A glutamate near the start of the chain is the only acidic residue in this binding site, among leucines, glutamines and a short loop bearing a tyrosine. The target is a LuxR family transcriptional regulator from Brevibacillus, and the binder is a nanobody.

Target sequence: MTENQLLDKLMNGVSEKYGLTPQESKVLAMLLQGYSIPQVAVHLEVSPYTAEKHSQTVLRKLNIMYKRELPFWLLKEMETVKGMVKL

Starting nanobody: EVQLVESGGGLVQPGGSLRLSCAASGFTFRLFAMSWVRQAPGKGLEWIGRINLFGETGYNPSLKSLVTISRDNSKNTLYLQMNSLRAEDTATYYCAKNRGALGFIPGTDGLDYWGQGTTVTVSS

Computed backbone of the complex, before any changes:
């Protein structure tokens, strides 16, 4: 499975589970990859303010408070999903 | 505070091999993607590759056959194995922390903390 296929599969599952819009899913994917908010803003062609608002909405939907919790959230999420990804 | 300290650089002969280490502290190492980047004298930065929190690696296609990245989470250490070294591999090699867990971005855009580098010289 390529890195792009893994990311796509993860985002589809997470988006459905947490009710993320397509834009919010793009923001989450970029944050998980390590992009900063200014970089997210550039890639999505929105203001940094708008990108930050999207990021805060994503965090709220994931039930976490800070972007720095995302790596830990991802680890826990993937451990929960391991059985669902097994064949 | 985040600290990254590279070691293992030095003089090697053409055709030789070398393993670089990067000792990490000040953050929960196992949760983040980590990268190696190099800079030859008078040149720009060249991203070598990364390893994510799951241990999956991605490499610069031009270097893929020459390098292997690994990590030991119990020792908070990142490694770069280099083989069949050539004069053009002479560079300062940097360890860098990715801001995120996955680091699927090729290049340096996701890197928030850098070590001071270790110098590798490939010469007779």

All structures and binding effects here are computed rather than measured, and may be mistaken. Numbering is sequential along each chain and follows no antibody scheme. Each mutant is made from, and compared with, the best nanobody so far, called the incumbent.

## Lysine at 110

Q: What does Gly110Lys do in the nanobody's CDR3 loop?

A: Predicted affinity is about unchanged, so the starting design stays. The glycine only grazes target Gly34, whereas lysine lies against target Gln33, Gly34 and Tyr35. The backbones of binder Gly103 and Phe104 also gain hydrogen bonds to Gln33, yet the added contacts bring no clear benefit.

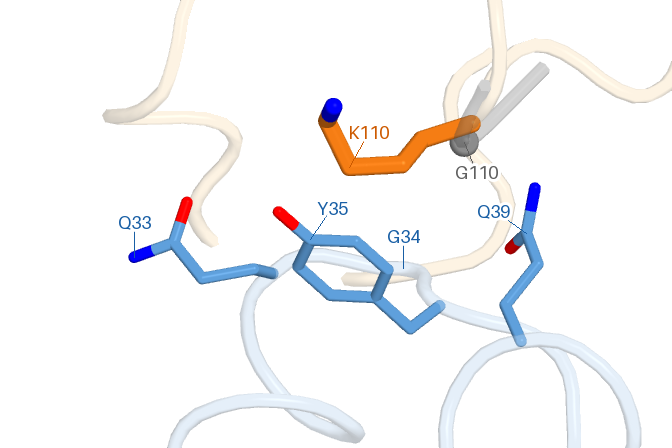
Gly110Lys, with the old residue in gray, the new in orange, and target Gln33, Gly34, Tyr35 and Gln39 in blue. The close-ups each come from a single predicted structure, whose polar contacts are dashed; the text goes by what most predictions agree on, which may be fewer bonds.

## Methionine at 105

Q: How does Ile105Met, also in CDR3, fare?

A: It is predicted to be harmless, but is not adopted. Isoleucine rests on target Gln33, Gly34 and Tyr35. Methionine, also hydrophobic, keeps Gln33 and Tyr35, which appears sufficient.

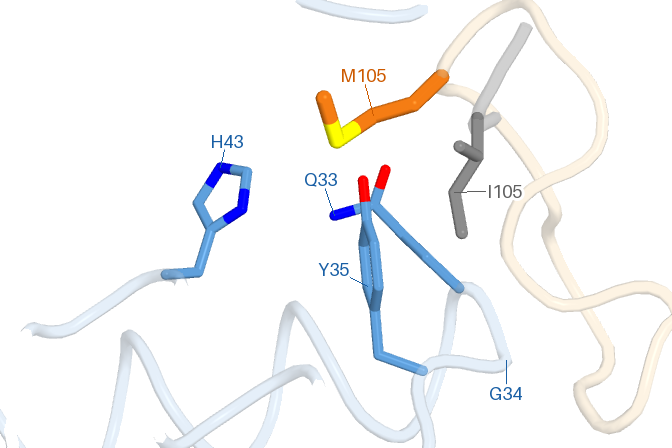
Ile105Met beside target Gln33, Gly34, Tyr35 and His43.

## Positions 98 and 110

Q: What comes of Asn98Gln + Gly110His in CDR3?

A: Predicted affinity decreases sharply. Binder Asn98 brushes target Gln33 and Gly34, and binder Gly110 brushes Gly34. The mutant cannot be placed reliably on the target, so contacts offer no explanation and neither swap can be singled out.

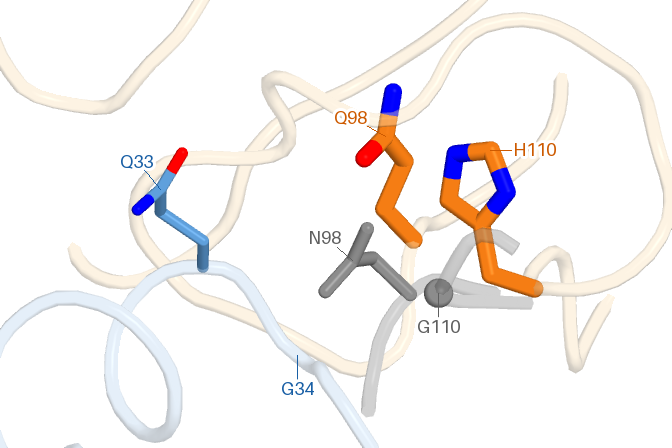
Asn98Gln + Gly110His with target Gln33 and Gly34.

## Leucine at 54

Q: Does Phe54Leu in CDR2 make a difference?

A: Hardly any is computed, and the incumbent stands. Both side chains nestle against target Met78, suggesting that this greasy contact does not require an aromatic ring.

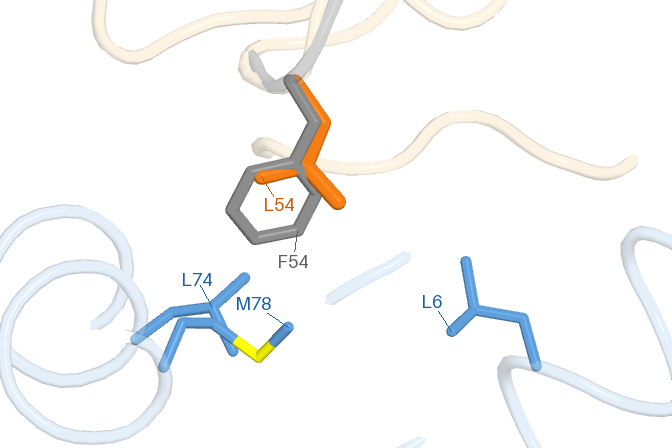
Phe54Leu near target Leu6, Leu74 and Met78.

## Glutamine at 109

Q: What happens when Asp109Gln removes a charge from CDR3?

A: The swap is predicted to be harmless, with no gain to carry forward. Either residue hydrogen-bonds to target Gln39 through its backbone, which probably explains why the side chain matters little.

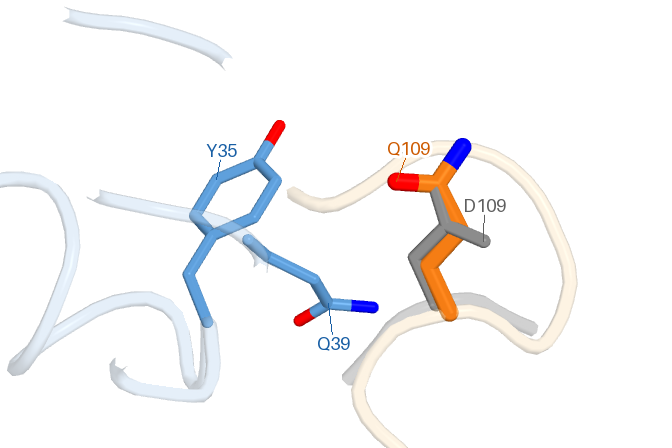
Asp109Gln with target Tyr35 and Gln39.

## Serine at 105

Q: What is the effect of Ile105Ser in CDR3?

A: Predicted affinity holds roughly level, and isoleucine stays. The small, polar serine gives up the packing against target Gln33, Gly34 and Tyr35, and merely skims the tyrosine. That packing seems to contribute little.

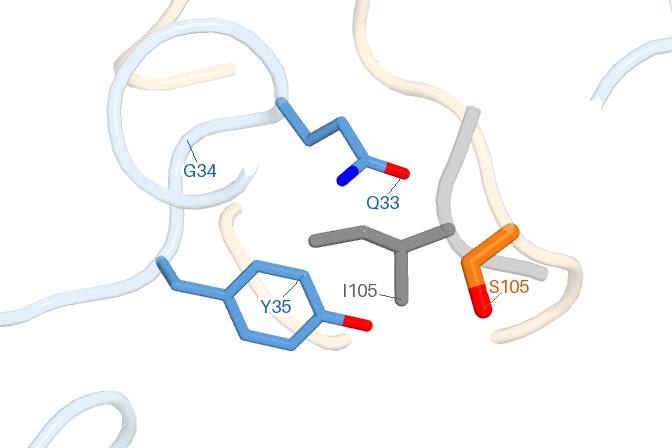
Ile105Ser beside target Gln33, Gly34 and Tyr35.

## Alanine at 103

Q: How does CDR3 respond to the extra methyl group of Gly103Ala?

A: The swap is computed to be unfavorable. Glycine shares a backbone-to-backbone hydrogen bond with target Gln33. Alanine loses it and makes only glancing contact with target Glu3 and Gln33. The loop may need glycine's small size or flexibility to approach closely.

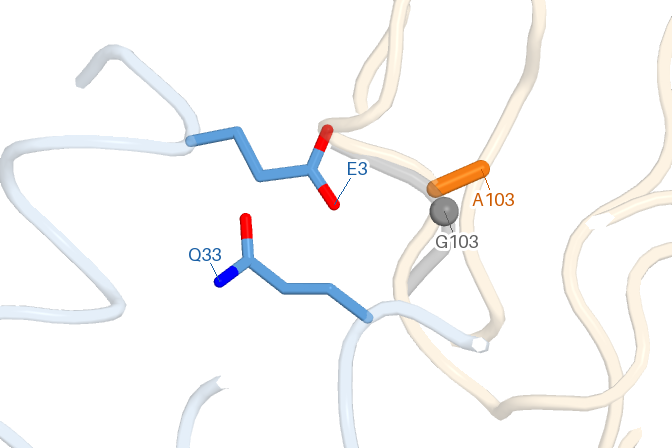
Gly103Ala with target Glu3 and Gln33.

## Leucine at 56

Q: What does Glu56Leu do in CDR2?

A: Predicted affinity increases greatly, and this mutant becomes the incumbent. Glutamate scarcely reaches target Leu6, and leucine only brushes target Glu3 and Leu6, so direct contacts do not explain the gain. Plausibly, removing a negative charge relieves repulsion from Glu3 and gives Leu6 a more compatible neighbor.

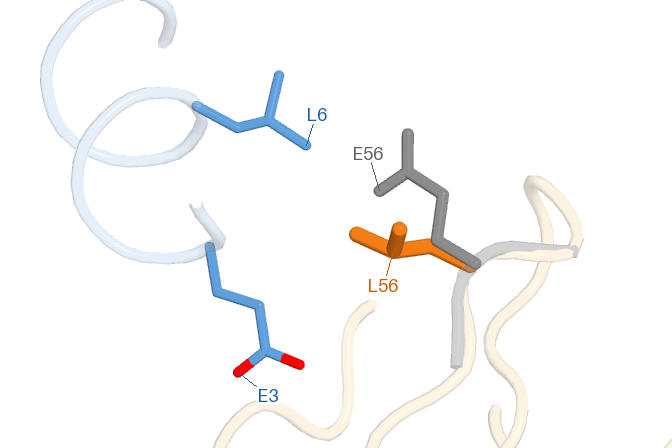
Glu56Leu near target Glu3 and Leu6.

## Isoleucine at 104

Q: With binder Leu56 in place, how does Phe104Ile in CDR3 fare?

A: It is predicted to be very harmful. Phenylalanine presses against target Glu3, Leu6, Leu7 and Gln33, and the smaller isoleucine loses Leu6. Binder Asn52 gains a hydrogen bond to Glu3 and binder Leu56 settles against that residue, but the backbone of binder Asp109 lets go of target Gln39. The ring may fill this patch better in these surroundings.

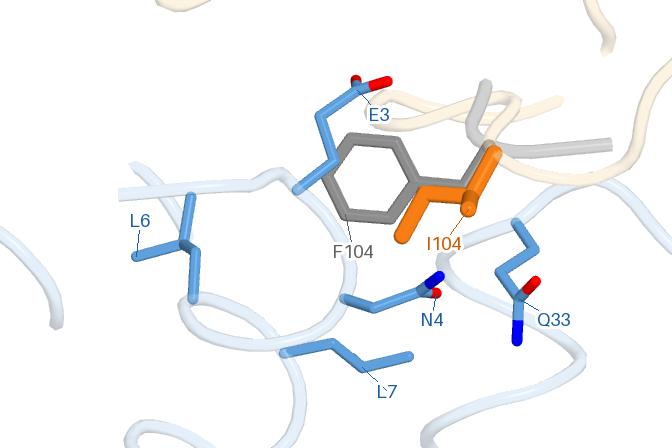
Phe104Ile among target Glu3, Leu6, Leu7 and Gln33.

## Methionine at 105, with Leu56

Q: What does Ile105Met do in this incumbent?

A: Predicted affinity barely moves, so the swap is left behind. Methionine keeps target Tyr35 but not Gln33 or Gly34, and binder Phe104 also slips off Gln33. Position 105 again looks tolerant.

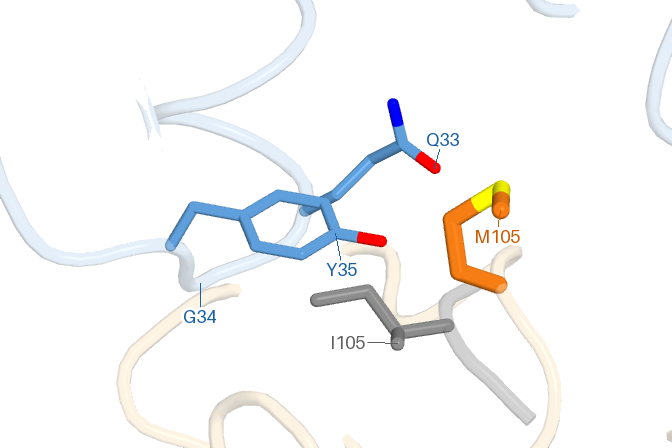
Ile105Met with target Gln33, Gly34 and Tyr35.

## Lysine at 110, with Leu56

Q: And Gly110Lys in the same background?

A: It is predicted to be helpful, and joins Leu56 in the incumbent. Glycine's faint contact with target Gly34 gives way to packing against Gly34 and Tyr35, which suits lysine's long hydrocarbon stem. The backbones of binder Gly103 and Phe104 gain hydrogen bonds to target Gln33. Similar contacts bring no benefit in the starting design, so they do not fully explain the result.

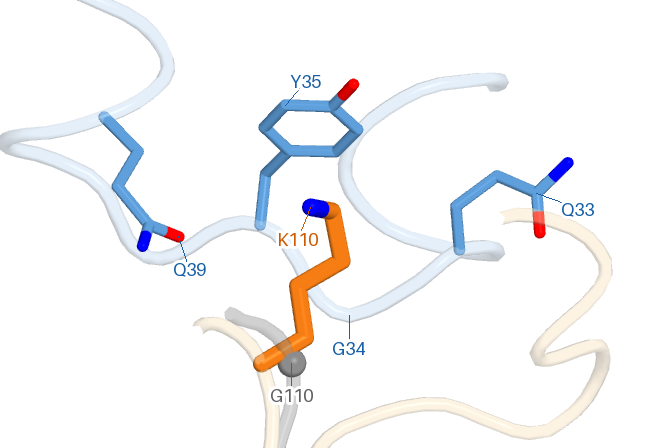
Gly110Lys beside target Gln33, Gly34, Tyr35 and Gln39.

## Isoleucine at 104, with Lys110

Q: What comes of Phe104Ile now that the binder carries Leu56 and Lys110?

A: Predicted affinity decreases steeply. Isoleucine still meets target Glu3, Leu7 and Gln33, but backbone hydrogen bonds from binder positions 103 and 104 to Gln33 disappear. New contacts with Glu3, a hydrogen bond from binder Asn52 and packing from binder Leu56, apparently fail to compensate.

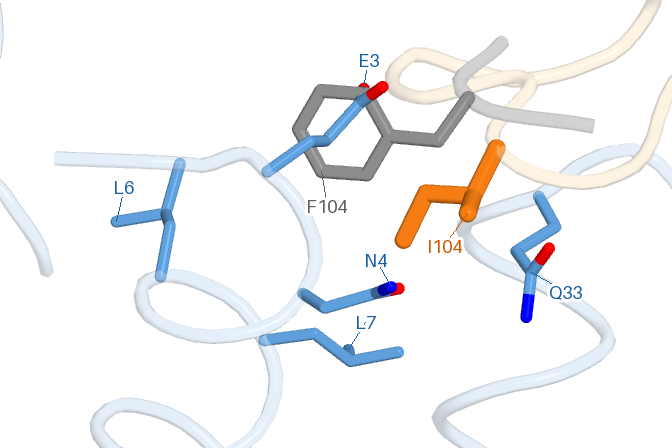
Phe104Ile with target Glu3, Leu6, Leu7 and Gln33.

## Positions 30 and 50

Q: How does Arg30Tyr + Arg50Lys, spanning CDR1 and CDR2, turn out?

A: The pair is computed to be strongly unfavorable. Binder Arg30 grazes target Phe72 and Leu75, while tyrosine leans on Leu75. Lysine preserves the salt bridge from position 50 to target Glu3. Binder Leu56 picks up target Leu87 and binder Phe104 picks up target Leu6.

However, target Gln33 loses its packing with binder Phe104 and hydrogen bonds to the backbones of binder Gly103 and Phe104. A looser CDR3 may be the cost, though neither swap can be blamed alone.

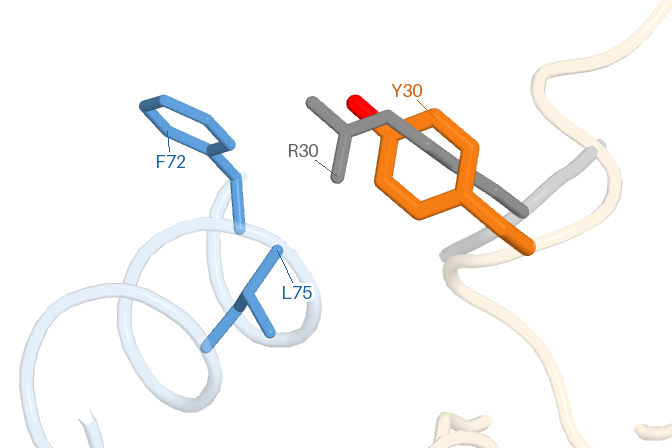
Arg30Tyr near target Phe72 and Leu75.

## Leucine at 54, with Leu56 and Lys110

Q: What is the effect of Phe54Leu on this incumbent?

A: It is predicted to be harmless, but is not kept. Phenylalanine here reaches target Leu74 and Met78. Leucine retains only Met78, which again seems enough.

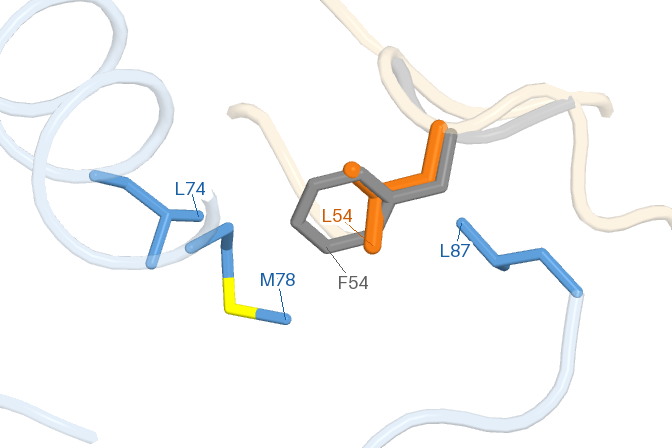
Phe54Leu with target Leu74, Met78 and Leu87.

## Positions 50 and 104

Q: What does Arg50His + Phe104Ile do across CDR2 and CDR3?

A: The pair is computed to be favorable, and both swaps enter the incumbent. Histidine replaces the salt bridge to target Glu3 with a hydrogen bond. Isoleucine keeps the packing against target Glu3, Leu7 and Gln33, while its backbone hydrogen bond moves from Gln33 to Glu3. Binder Asn52 now touches and hydrogen-bonds to Glu3, and binder Phe54 reaches target Leu6. In exchange, binder Arg99 leaves target Ser36, binder Lys110 leaves target Gly34, and binder Gly103 loses a hydrogen bond to Gln33.

Since Phe104Ile alone is predicted to be very harmful, its effect appears to depend on its partner. Perhaps the shorter histidine lets Glu3 settle among several hydrogen-bond donors. Arg50His is not tested alone, however, so it could instead be offsetting the cost of isoleucine.

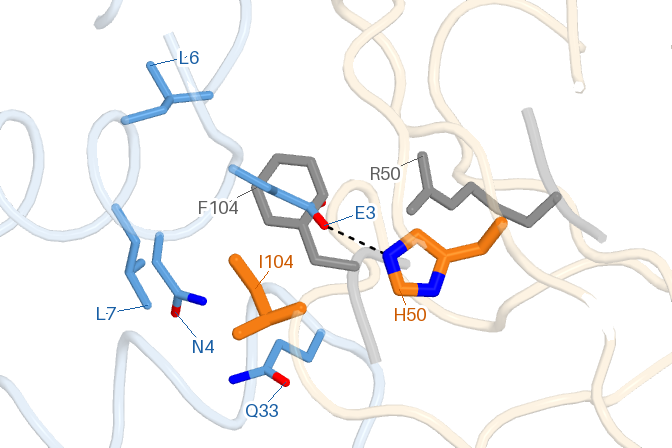
Arg50His + Phe104Ile among target Glu3, Leu6, Leu7 and Gln33.

## Positions 54 and 99

Q: How does Phe54Leu + Arg99Pro, in CDR2 and CDR3, fare?

A: Predicted affinity decreases greatly, and the incumbent stays. Binder Phe54 now spans target Leu6, Leu74, Leu75 and Met78, while leucine keeps only Met78. Proline still sits against target Gly34 but lacks arginine's hydrogen bonds to that residue's backbone and to target Gln39. Binder Leu31 and Phe32 lose target Leu75 and Pro71 respectively, and binder Ile105 loses a backbone hydrogen bond to target Gln33.

Proline is the likelier culprit, given the earlier tolerance of Phe54Leu, but the ring has more to lose here and the swaps are not separated.

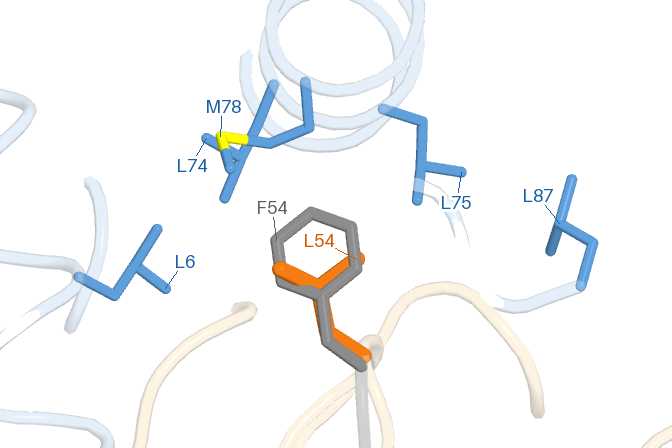
Phe54Leu near target Leu6, Leu74, Leu75 and Met78.

## The resulting design

The best design carries Arg50His + Glu56Leu + Phe104Ile + Gly110Lys, and its predicted affinity is far above that of the start.

Final nanobody: EVQLVESGGGLVQPGGSLRLSCAASGFTFRLFAMSWVRQAPGKGLEWIGHINLFGLTGYNPSLKSLVTISRDNSKNTLYLQMNSLRAEDTATYYCAKNRGALGIIPGTDKLDYWGQGTTVTVSS

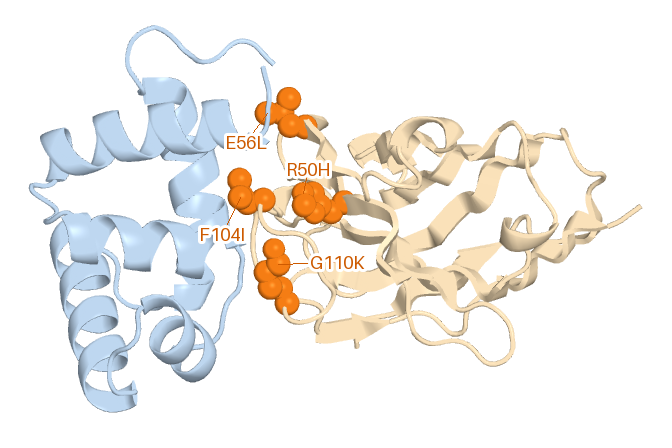
The final complex, with the target pale blue, the binder pale orange and the changed side chains as orange spheres.

## What this target wants

The predictions favor surrounding target Glu3 with hydrogen-bond partners, here binder His50, Asn52 and the backbone at 103 and 104, with leucine rather than glutamate nearby at 56. Binder Arg99, Ala101 and Leu102 hydrogen-bond to the target backbone at Gly34 and Leu32, while binder Lys110 lies against target Gln33 and Tyr35. Hydrophobic binder side chains at 31, 32, 53 and 54 cover the target helix from Pro71 to Met78.

Binder positions 105 and 109 tolerate the swaps tried, as does 54 when changed alone in earlier backgrounds. The predictions favor keeping glycine at 103, and accept isoleucine at 104 only alongside His50. They disfavor the pairs Asn98Gln + Gly110His, Arg30Tyr + Arg50Lys and Phe54Leu + Arg99Pro.